Engineer: The target is the NTP pyrophosphohydrolase MazG-like domain-containing protein from Deinococcus.

Target sequence: MTLKDLAQAIQQEFALHADPATRVLDITSEAGELAKAVLKSTQYGSRPFTVTDNFREELGDTLFALLVLCAETGVDPDEALEQVRQKLRIRLQQKQDLGSGQ

Starting minibinder: SERRERRARRRKLREKALERLSPEERERVYGSTAPMLAFARAVLESGEIDRETYEEYVDGILAPFGGFDDEEELELFIARIRRR

Co-folded model of the target and the binder:
């Protein structure tokens, strides 16, 4: 199952429709809760991070909202990720060429 | 509701933290949130969301900067801001 298929299934299952501005705002809010989950897990920097149930939940909420945005806007998430992956491969190669050839 | 009660508790503790922070500390912590809060207000003013939904989104945006579950988290937050 592709991410596109999953996003469409999620959108249809829950009948989700929002303007992109609203969905991005929801994503921003979930990212805030995810950041809080990290702070809570580490007791605000006094302990090492561990994966808590709270962190898993907030991470899931964030992924869910991103996939819904893709479905609502018609962006194919698999293609979008591949474009980023290719961009990063080029950047990595340029770094290696400069580091090894100079 | 449970979420409304959480928002009220977080707001109360955030206000306590703000009272203890210097103007410089307030800007360091909250200054970068202003664009997202303005964005949230614009979405509310457009009529796309109601006030309760807006407040829930703002609660999430501010969670790492003041979404304390209790006084202990408030104290840990203040200590973290002031750590060298």
């Amino acid at each position: 199952m592709t991410l596109k298929d999953l996003a469409q299934a999620i959108q249809q299952e829950f009948a989700l429709h929002a303007d992109p501005a609203t969905r991005v705002l929801d994503i921003t809010s979930e990212a805030g809760e995810l950041a809080k989950a990290v702070l809570k897990s580490t007791q605000y920097g006094s302990r090492p991070f561990t994966v808590t149930d709270n962190f898993r939940e907030e991470l899931g909420d964030t992924l869910f909202a991103l996939l819904v945005l893709c479905a609502e806007t018609g962006v194919d998430p698999d293609e979008a990720l591949e474009q980023v992956r290719q961009k990063l491969r080029i950047r990595l190669q340029q770094k290696q060429d400069l580091g090894s050839g100079q | 509701s449970e979420r409304r009660e959480r928002r009220a508790r977080r707001r109360k503790l955030r206000e306590k933290a703000l009272e203890r922070l210097s103007p410089e500390e307030r800007e360091r912590v909250y200054g970068s949130t202003a664009p997202m809060l303005a964005f949230a207000r614009a979405v509310l003013e457009s009529g796309e969301i109601d006030r309760e939904t807006y407040e829930e989104y703002v609660d999430g945006i501010l969670a790492p900067f003041g979404g304390f579950d209790d006084e202990e988290e408030l104290e840990l937050f203040i200590a973290r801001i002031r750590r060298r």

Analyst: All structures and outcomes here are computed rather than measured, with each change in binding reflecting how a model judges the predicted interface.

Engineer: What about lysine in place of Glu73, in the binder's fourth helix? The glutamate forms salt bridges with the target's Lys36 and Lys40 and rests against its Tyr44.

Analyst: That is expected to hurt badly. The model cannot place the binder with confidence, probably because a positive charge now faces the lysines that the acid attracted.

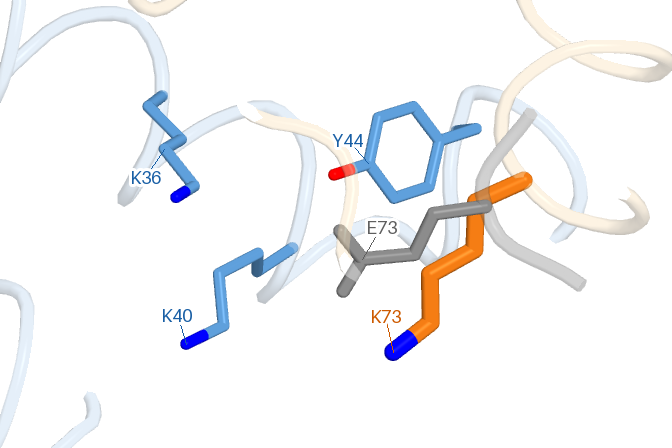
Lysine in place of Glu73 near Lys36, Lys40 and Tyr44, with the old side chain gray, the new one orange and target residues blue. In every panel, a dashed line is a polar contact in that particular model; the discussion ignores those that don't recur across predictions.

Engineer: Take alanine in place of Glu48 and proline in place of Phe68, both in binder loops. Glu48 touches the target's Thr22 and similarly charged Asp19, and Phe68 touches its Tyr44.

Analyst: Together they are expected to hurt severely, leaving no reliable binding position. Proline removes an aromatic contact and may distort its loop, though either change could contribute.

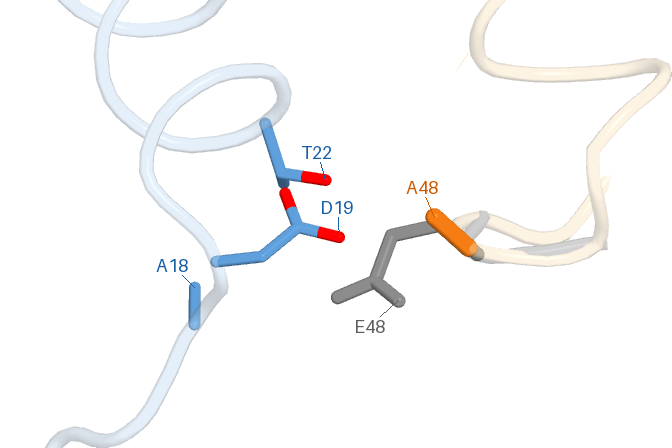
Alanine in place of Glu48, with the target's Ala18, Asp19 and Thr22.

Engineer: And alanine in place of Pro64, with serine in place of Asp69? These loop residues meet the target helix, the proline at Gly32 and Ala35, the aspartate through salt bridges to Lys36 and Lys40.

Analyst: The pair is expected to hurt a great deal. Ala64 touches the target's Ala35 and Lys36, while Ser69 offers only a hydrogen bond to Lys36. Lost charge pairing and a looser loop are both plausible causes.

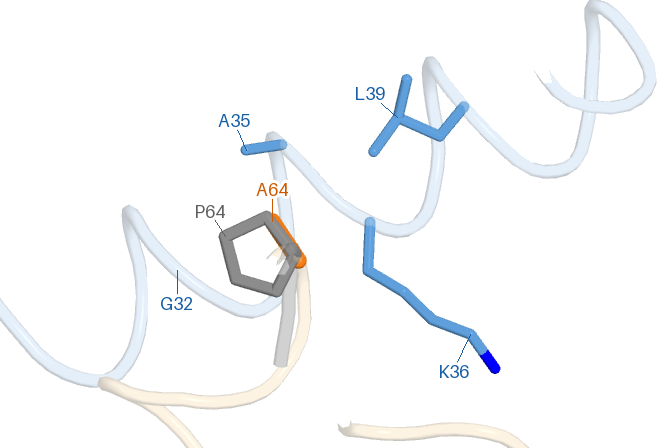
Alanine in place of Pro64, with the target's Gly32, Ala35, Lys36 and Leu39.

Engineer: Arg80, in the fourth helix, lies against the target's Tyr44. What does proline in place of Arg80 do?

Analyst: It is expected to hurt. Pro80 makes no lasting contact, and the binder's Ile61 and Phe68 lose the target's Thr28 and Tyr44, respectively. Proline lacks both arginine's reach and a backbone hydrogen for bonding, so it may unsettle the helix too.

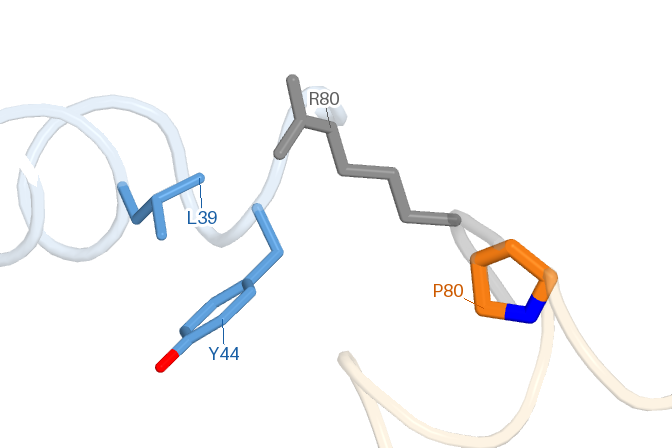
Proline in place of Arg80, with the target's Leu39 and Tyr44.

Engineer: Consider aspartate in place of Met36 and serine in place of Glu48. The methionine, in the second helix, touches the target's Thr28, and the glutamate sits by its Asp19 and Thr22.

Analyst: This design is expected to help, and it becomes the parent. Asp36 still touches Thr28, while Ser48 only grazes Asp19 and Thr22. Relief of repulsion from Asp19 is a reasonable inference, but the gain belongs to the two changes together.

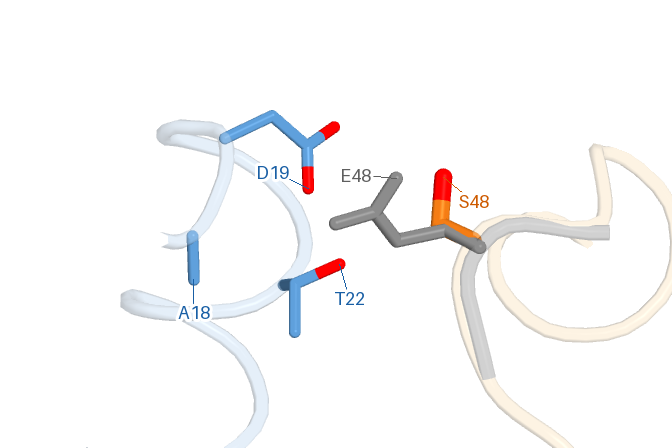
Serine in place of Glu48, with the target's Ala18, Asp19 and Thr22.

Engineer: How about alanine in place of Gly67 and arginine in place of Leu76? The loop glycine's backbone hydrogen-bonds to the target's Lys36, and the leucine, in the fourth helix, lies against its Gln43 and Tyr44.

Analyst: They are expected to hurt heavily, and the binder's placement becomes uncertain. The loop may need a backbone shape that glycine adopts easily, or arginine may bring unwelcome charge near the target's lysines.

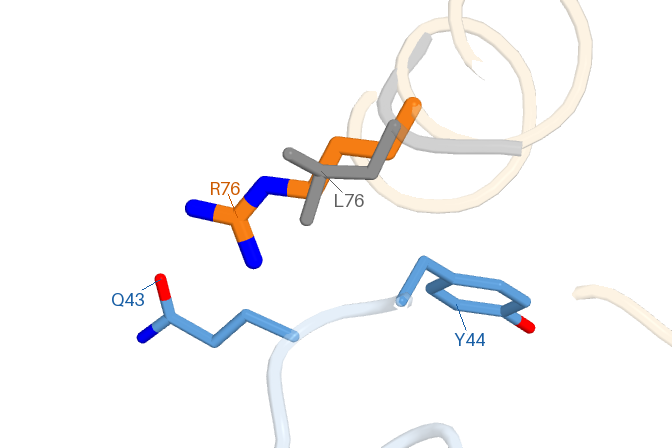
Arginine in place of Leu76, with the target's Gln43 and Tyr44.

Engineer: In the second helix, suppose we have glutamate in place of Asp36 and tyrosine in place of Phe39. Asp36 touches the target's Thr28, and Phe39 covers its Ala21, Val24 and Leu25.

Analyst: That is expected to hurt, although those contacts survive and Tyr39 adds a hydrogen bond to the backbone of Ala21. The contacts don't explain the loss. A hydroxyl may be costly to bury on this oily patch, or the longer acid may fit less well.

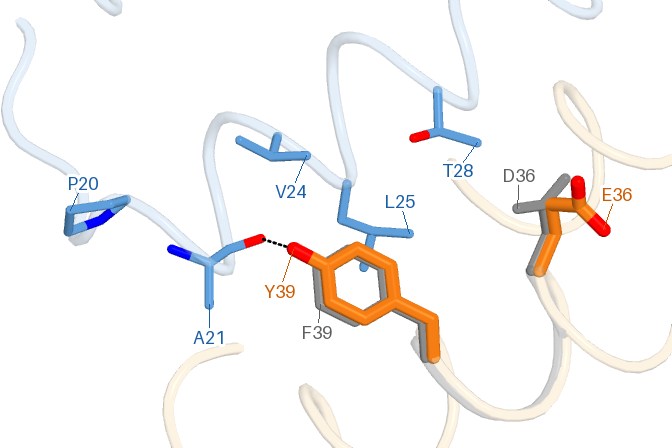
Tyrosine in place of Phe39 and glutamate in place of Asp36, with the target's Ala21, Val24, Leu25 and Thr28.

Engineer: What of lysine in place of Tyr57, in the third helix? The tyrosine lies across the target's Leu25, Asp26 and Ser29, with a backbone hydrogen bond to Ser29.

Analyst: Here the change is expected to help, so it joins Asp36 and Ser48 in the new parent. Lys57 keeps those contacts and adds a salt bridge with Asp26. A more polar side chain probably suits this spot better than a bulky ring, though this comparison cannot show that the charge itself matters.

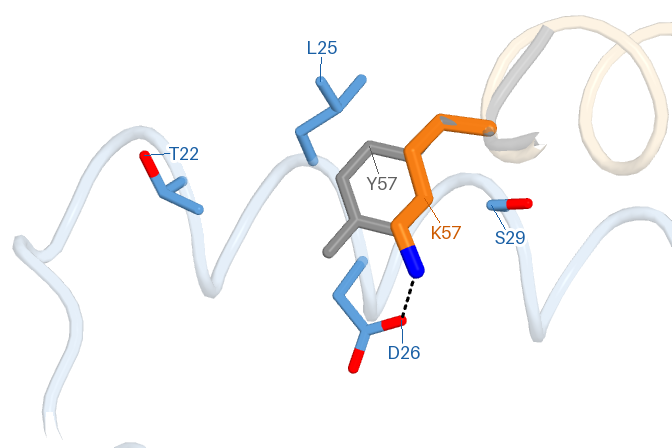
Lysine in place of Tyr57, with the target's Leu25, Asp26 and Ser29.

Engineer: Now alanine in place of Ser48 and tyrosine in place of Arg80? The serine brushes the target's Asp19 and Thr22, and the arginine leans on its Tyr44.

Analyst: The combination is expected to hurt. Ala48 remains at the margin, and Tyr80 reaches the target's Leu39 as well as Tyr44, but the binder's Phe68 loses Tyr44. The new ring may disturb the packing there, although losing the serine hydroxyl could also matter.

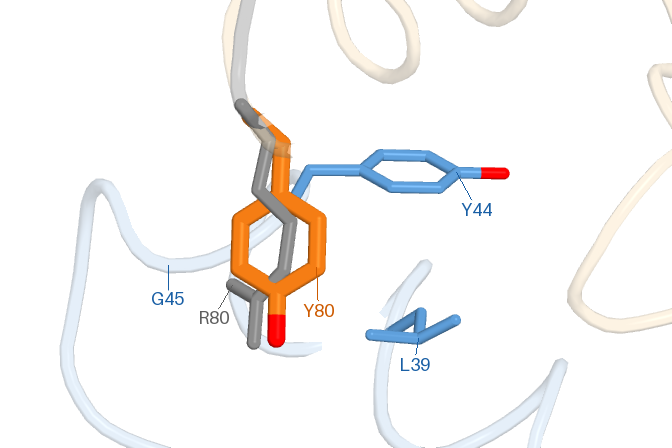
Tyrosine in place of Arg80, with the target's Leu39, Tyr44 and Gly45.

Engineer: Arg6, in the first helix, forms a salt bridge with the target's Glu33, and Ile61, in the third, touches its Thr28. What follows from asparagine in place of Arg6 and arginine in place of Ile61?

Analyst: They are expected to hurt greatly, and no dependable complex emerges. Asparagine cannot supply the charge for that bridge, and arginine puts a long, charged group where a compact hydrophobic one sat. Either might be responsible.

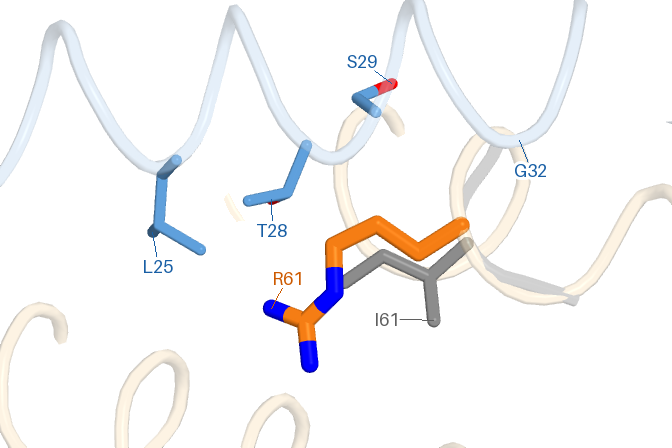
Arginine in place of Ile61, with the target's Leu25, Thr28, Ser29 and Gly32.

Engineer: And asparagine in place of Lys57? The lysine touches the target's Leu25, Asp26 and Ser29, forming a salt bridge to Asp26 and a backbone hydrogen bond to Ser29.

Analyst: It is expected to make little difference, and the parent keeps lysine. Asn57 loses Asp26 but retains Leu25, Ser29 and the backbone bond. The salt bridge therefore looks dispensable when another polar residue fills the position.

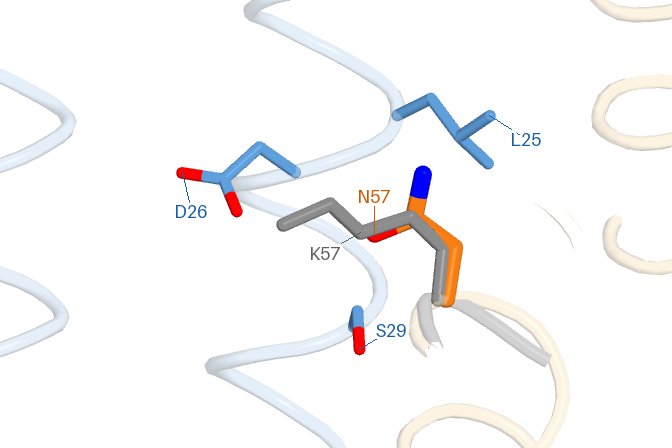
Asparagine in place of Lys57, with the target's Leu25, Asp26 and Ser29.

Engineer: What about histidine in place of Ala63? This third-helix alanine sits against the target's Glu33 and Lys36.

Analyst: Histidine is expected to hurt sharply. It keeps both contacts and hydrogen-bonds to Glu33, but the binder's Arg6 and Arg10 lose their salt bridges to that glutamate. The ring seems to displace better partners, a poor exchange for the new bond.

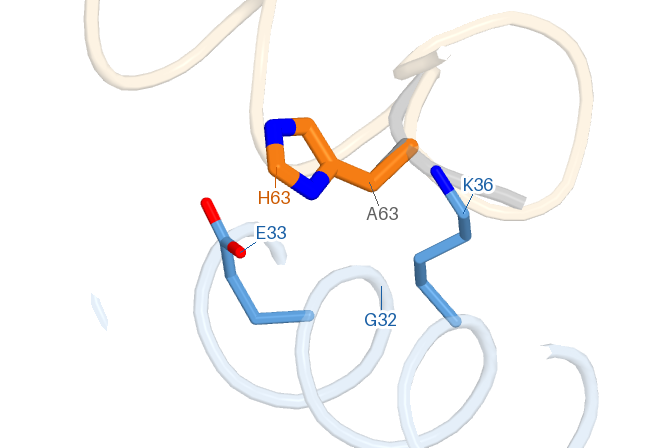
Histidine in place of Ala63, with the target's Gly32, Glu33 and Lys36.

Engineer: Take leucine in place of Lys57 and phenylalanine in place of Arg80. The lysine meets the target's Leu25, Asp26 and Ser29, and the arginine its Tyr44.

Analyst: This design is expected to hurt a lot. Leu57 keeps the packing and backbone bond without the salt bridge, and Phe80 touches the target's Leu39 and Tyr44. The binder's Arg83 gains a hydrogen bond to the Tyr44 backbone, while Phe68 again loses that tyrosine. An oily group beside Asp26 or crowding around Tyr44 may contribute, but the contacts hardly explain so large a drop.

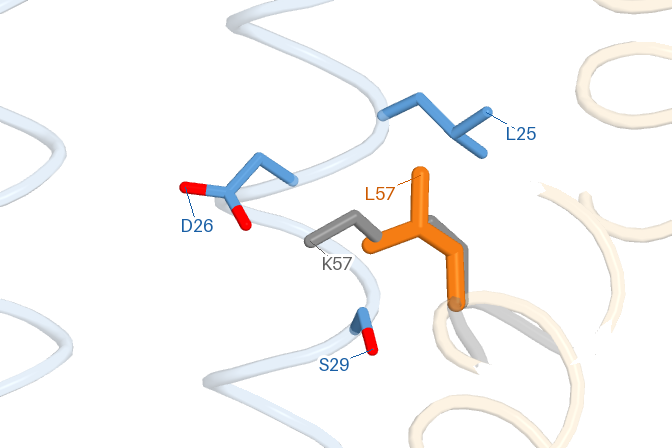
Leucine in place of Lys57, with the target's Leu25, Asp26 and Ser29.

Engineer: How do valine in place of Ala40 and alanine in place of Gly60 fare? Ala40, in the second helix, touches the target's Leu25. Gly60, in the third, just skims its Ser29, Gly32 and Glu33.

Analyst: They are expected to hurt badly, with the model unsure where the binder sits. Both add bulk where the helices approach the target, so one or both positions probably lack spare room.

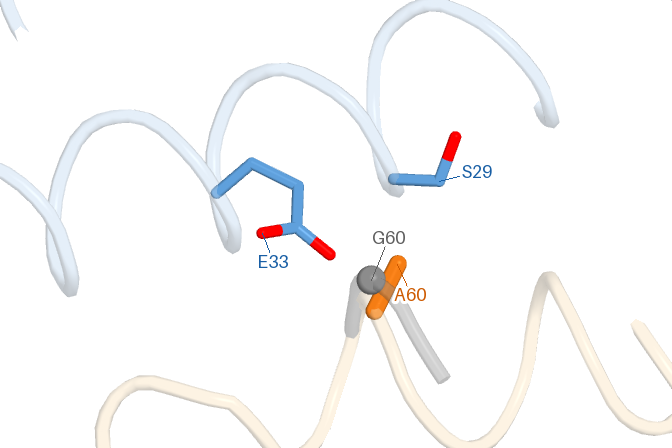
Alanine in place of Gly60, with the target's Ser29 and Glu33.

Engineer: Consider isoleucine in place of Phe39 and alanine in place of Val43. Both second-helix residues contact the target's Ala21 and Leu25, with Phe39 also reaching Val24 and Val43 reaching Thr22.

Analyst: The two are expected to hurt severely, and no convincing arrangement remains. Shrinking both side chains probably leaves this hydrophobic patch poorly covered, though their shares cannot be separated.

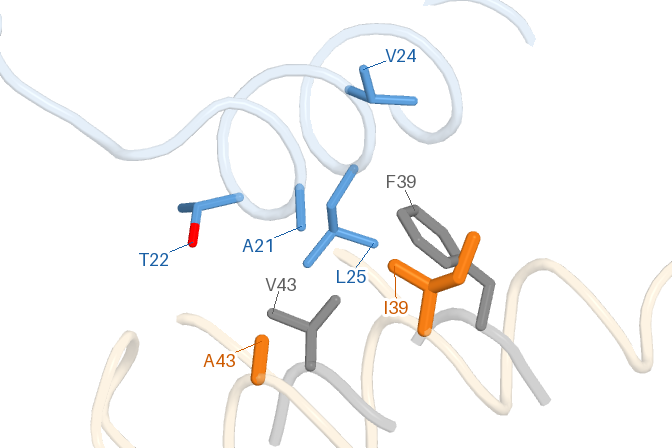
Isoleucine in place of Phe39 and alanine in place of Val43, with the target's Ala21, Thr22, Val24 and Leu25.

Engineer: What does isoleucine in place of Ser48 do? The loop serine has only glancing contact with the target's Asp19 and Thr22.

Analyst: It is expected to hurt greatly. Ile48 presses against Asp19, and the binder's Arg6 loses its salt bridge with the target's Glu33. A bulky, oily group is a poor neighbor for an aspartate, and it may shift the whole binder.

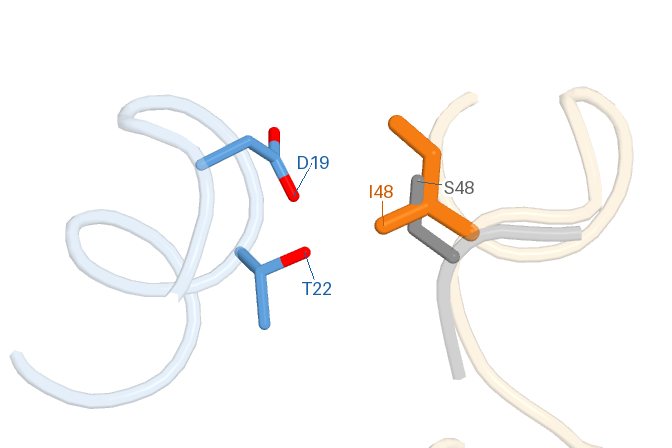
Isoleucine in place of Ser48, with the target's Asp19 and Thr22.

Engineer: And valine in place of Phe39, whose ring spans the target's Ala21, Val24 and Leu25?

Analyst: That change is expected to hurt. Val39 has no consistent contact with the target, and the binder's Phe68 slips off the target's Tyr44. Valine is hydrophobic but apparently too short to reach the patch.

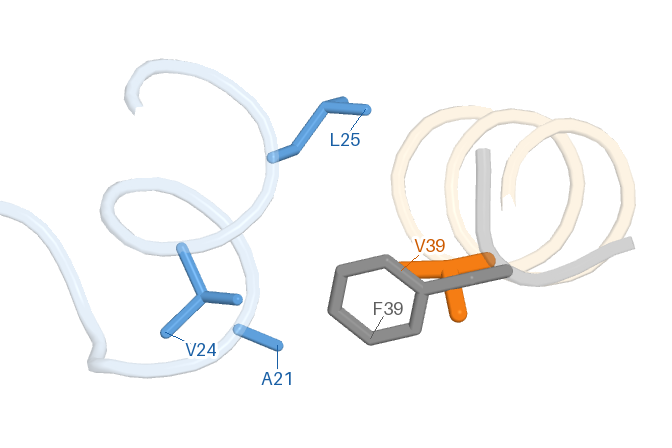
Valine in place of Phe39, with the target's Ala21, Val24 and Leu25.

Engineer: What about isoleucine in place of Lys57, which lies along the target's Leu25, Asp26 and Ser29?

Analyst: Isoleucine is expected to hurt. It keeps the backbone bond to Ser29 but otherwise touches only Leu25. The binder's Glu56 gains a backbone bond to Ser29, while Phe39, Val43 and Phe68 lose the target's Val24, Ala21 and Tyr44, respectively. Since asparagine manages without the salt bridge, isoleucine's oily, branched shape is the likelier problem.

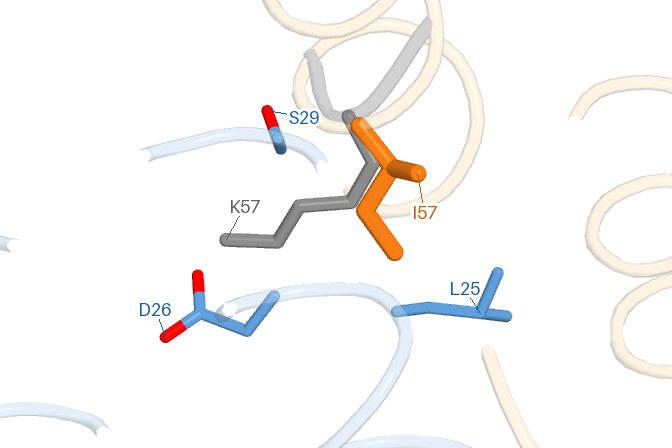
Isoleucine in place of Lys57, with the target's Leu25, Asp26 and Ser29.

Engineer: Suppose we have methionine in place of Phe39 and serine in place of Ala63. The ring covers the target's Ala21, Val24 and Leu25, and the alanine touches its Glu33 and Lys36.

Analyst: Together they are expected to hurt. Met39 trades Ala21 for Thr28. Ser63 loses Lys36 and hydrogen-bonds to Glu33, while the binder's Arg6 loses its bridge there. This echoes the histidine result and suggests competition for Glu33, but methionine's altered packing may contribute too.

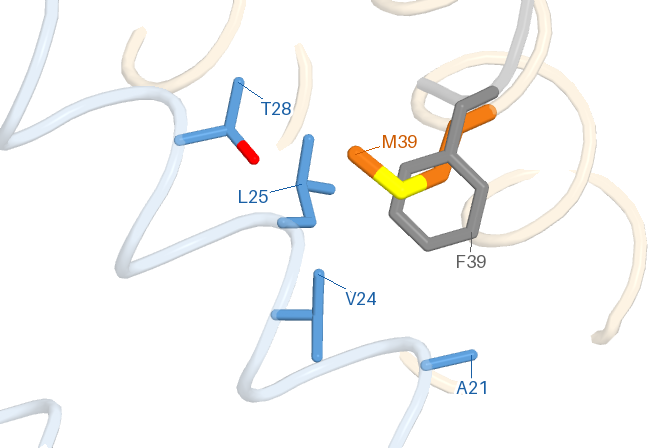
Methionine in place of Phe39, with the target's Ala21, Val24, Leu25 and Thr28.

Engineer: Which design comes out best overall?

Analyst: The one with aspartate in place of Met36, serine in place of Glu48 and lysine in place of Tyr57. Its interface is modelled with confidence, and its predicted binding is far better than the starting design's.

Final sequence: SERRERRARRRKLREKALERLSPEERERVYGSTAPDLAFARAVLESGSIDRETYEEKVDGILAPFGGFDDEEELELFIARIRRR

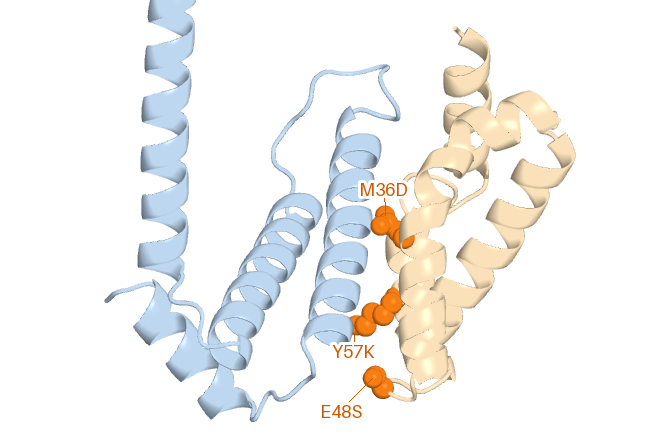
The whole final complex, with the target pale blue, the binder pale orange and the side chains that differ from the start as orange spheres.

Engineer: So what does this target want from a binder?

Analyst: The predictions favor hydrophobic cover for the target's Ala21, Val24 and Leu25, supplied by the binder's Phe39, Ala40 and Val43. No design replacing that phenylalanine matches its parent. They also favor complementary charges, with the binder's Asp69 and Glu73 facing the target's Lys36 and Lys40, and its Arg6 and Arg10 facing Glu33. Around the target's Tyr44, the preferred arrangement retains the binder's Phe68, Leu76, Phe77 and Arg80.

Binder position 57 appears to want a polar residue, either lysine or asparagine. Serine at 48 and aspartate at 36 are favored as a pair. Ala63 seems best left small and nonpolar, and Gly60, Ile61, Pro64 and Gly67 are sensible to keep, though they are only changed alongside other residues.

The predictions disfavor positive charge at binder position 73, proline at 80 and isoleucine at 48 or 57. They also caution against adding a hydrogen bond to the target's Glu33 at the expense of its salt bridges, since a new contact can cost more than it brings.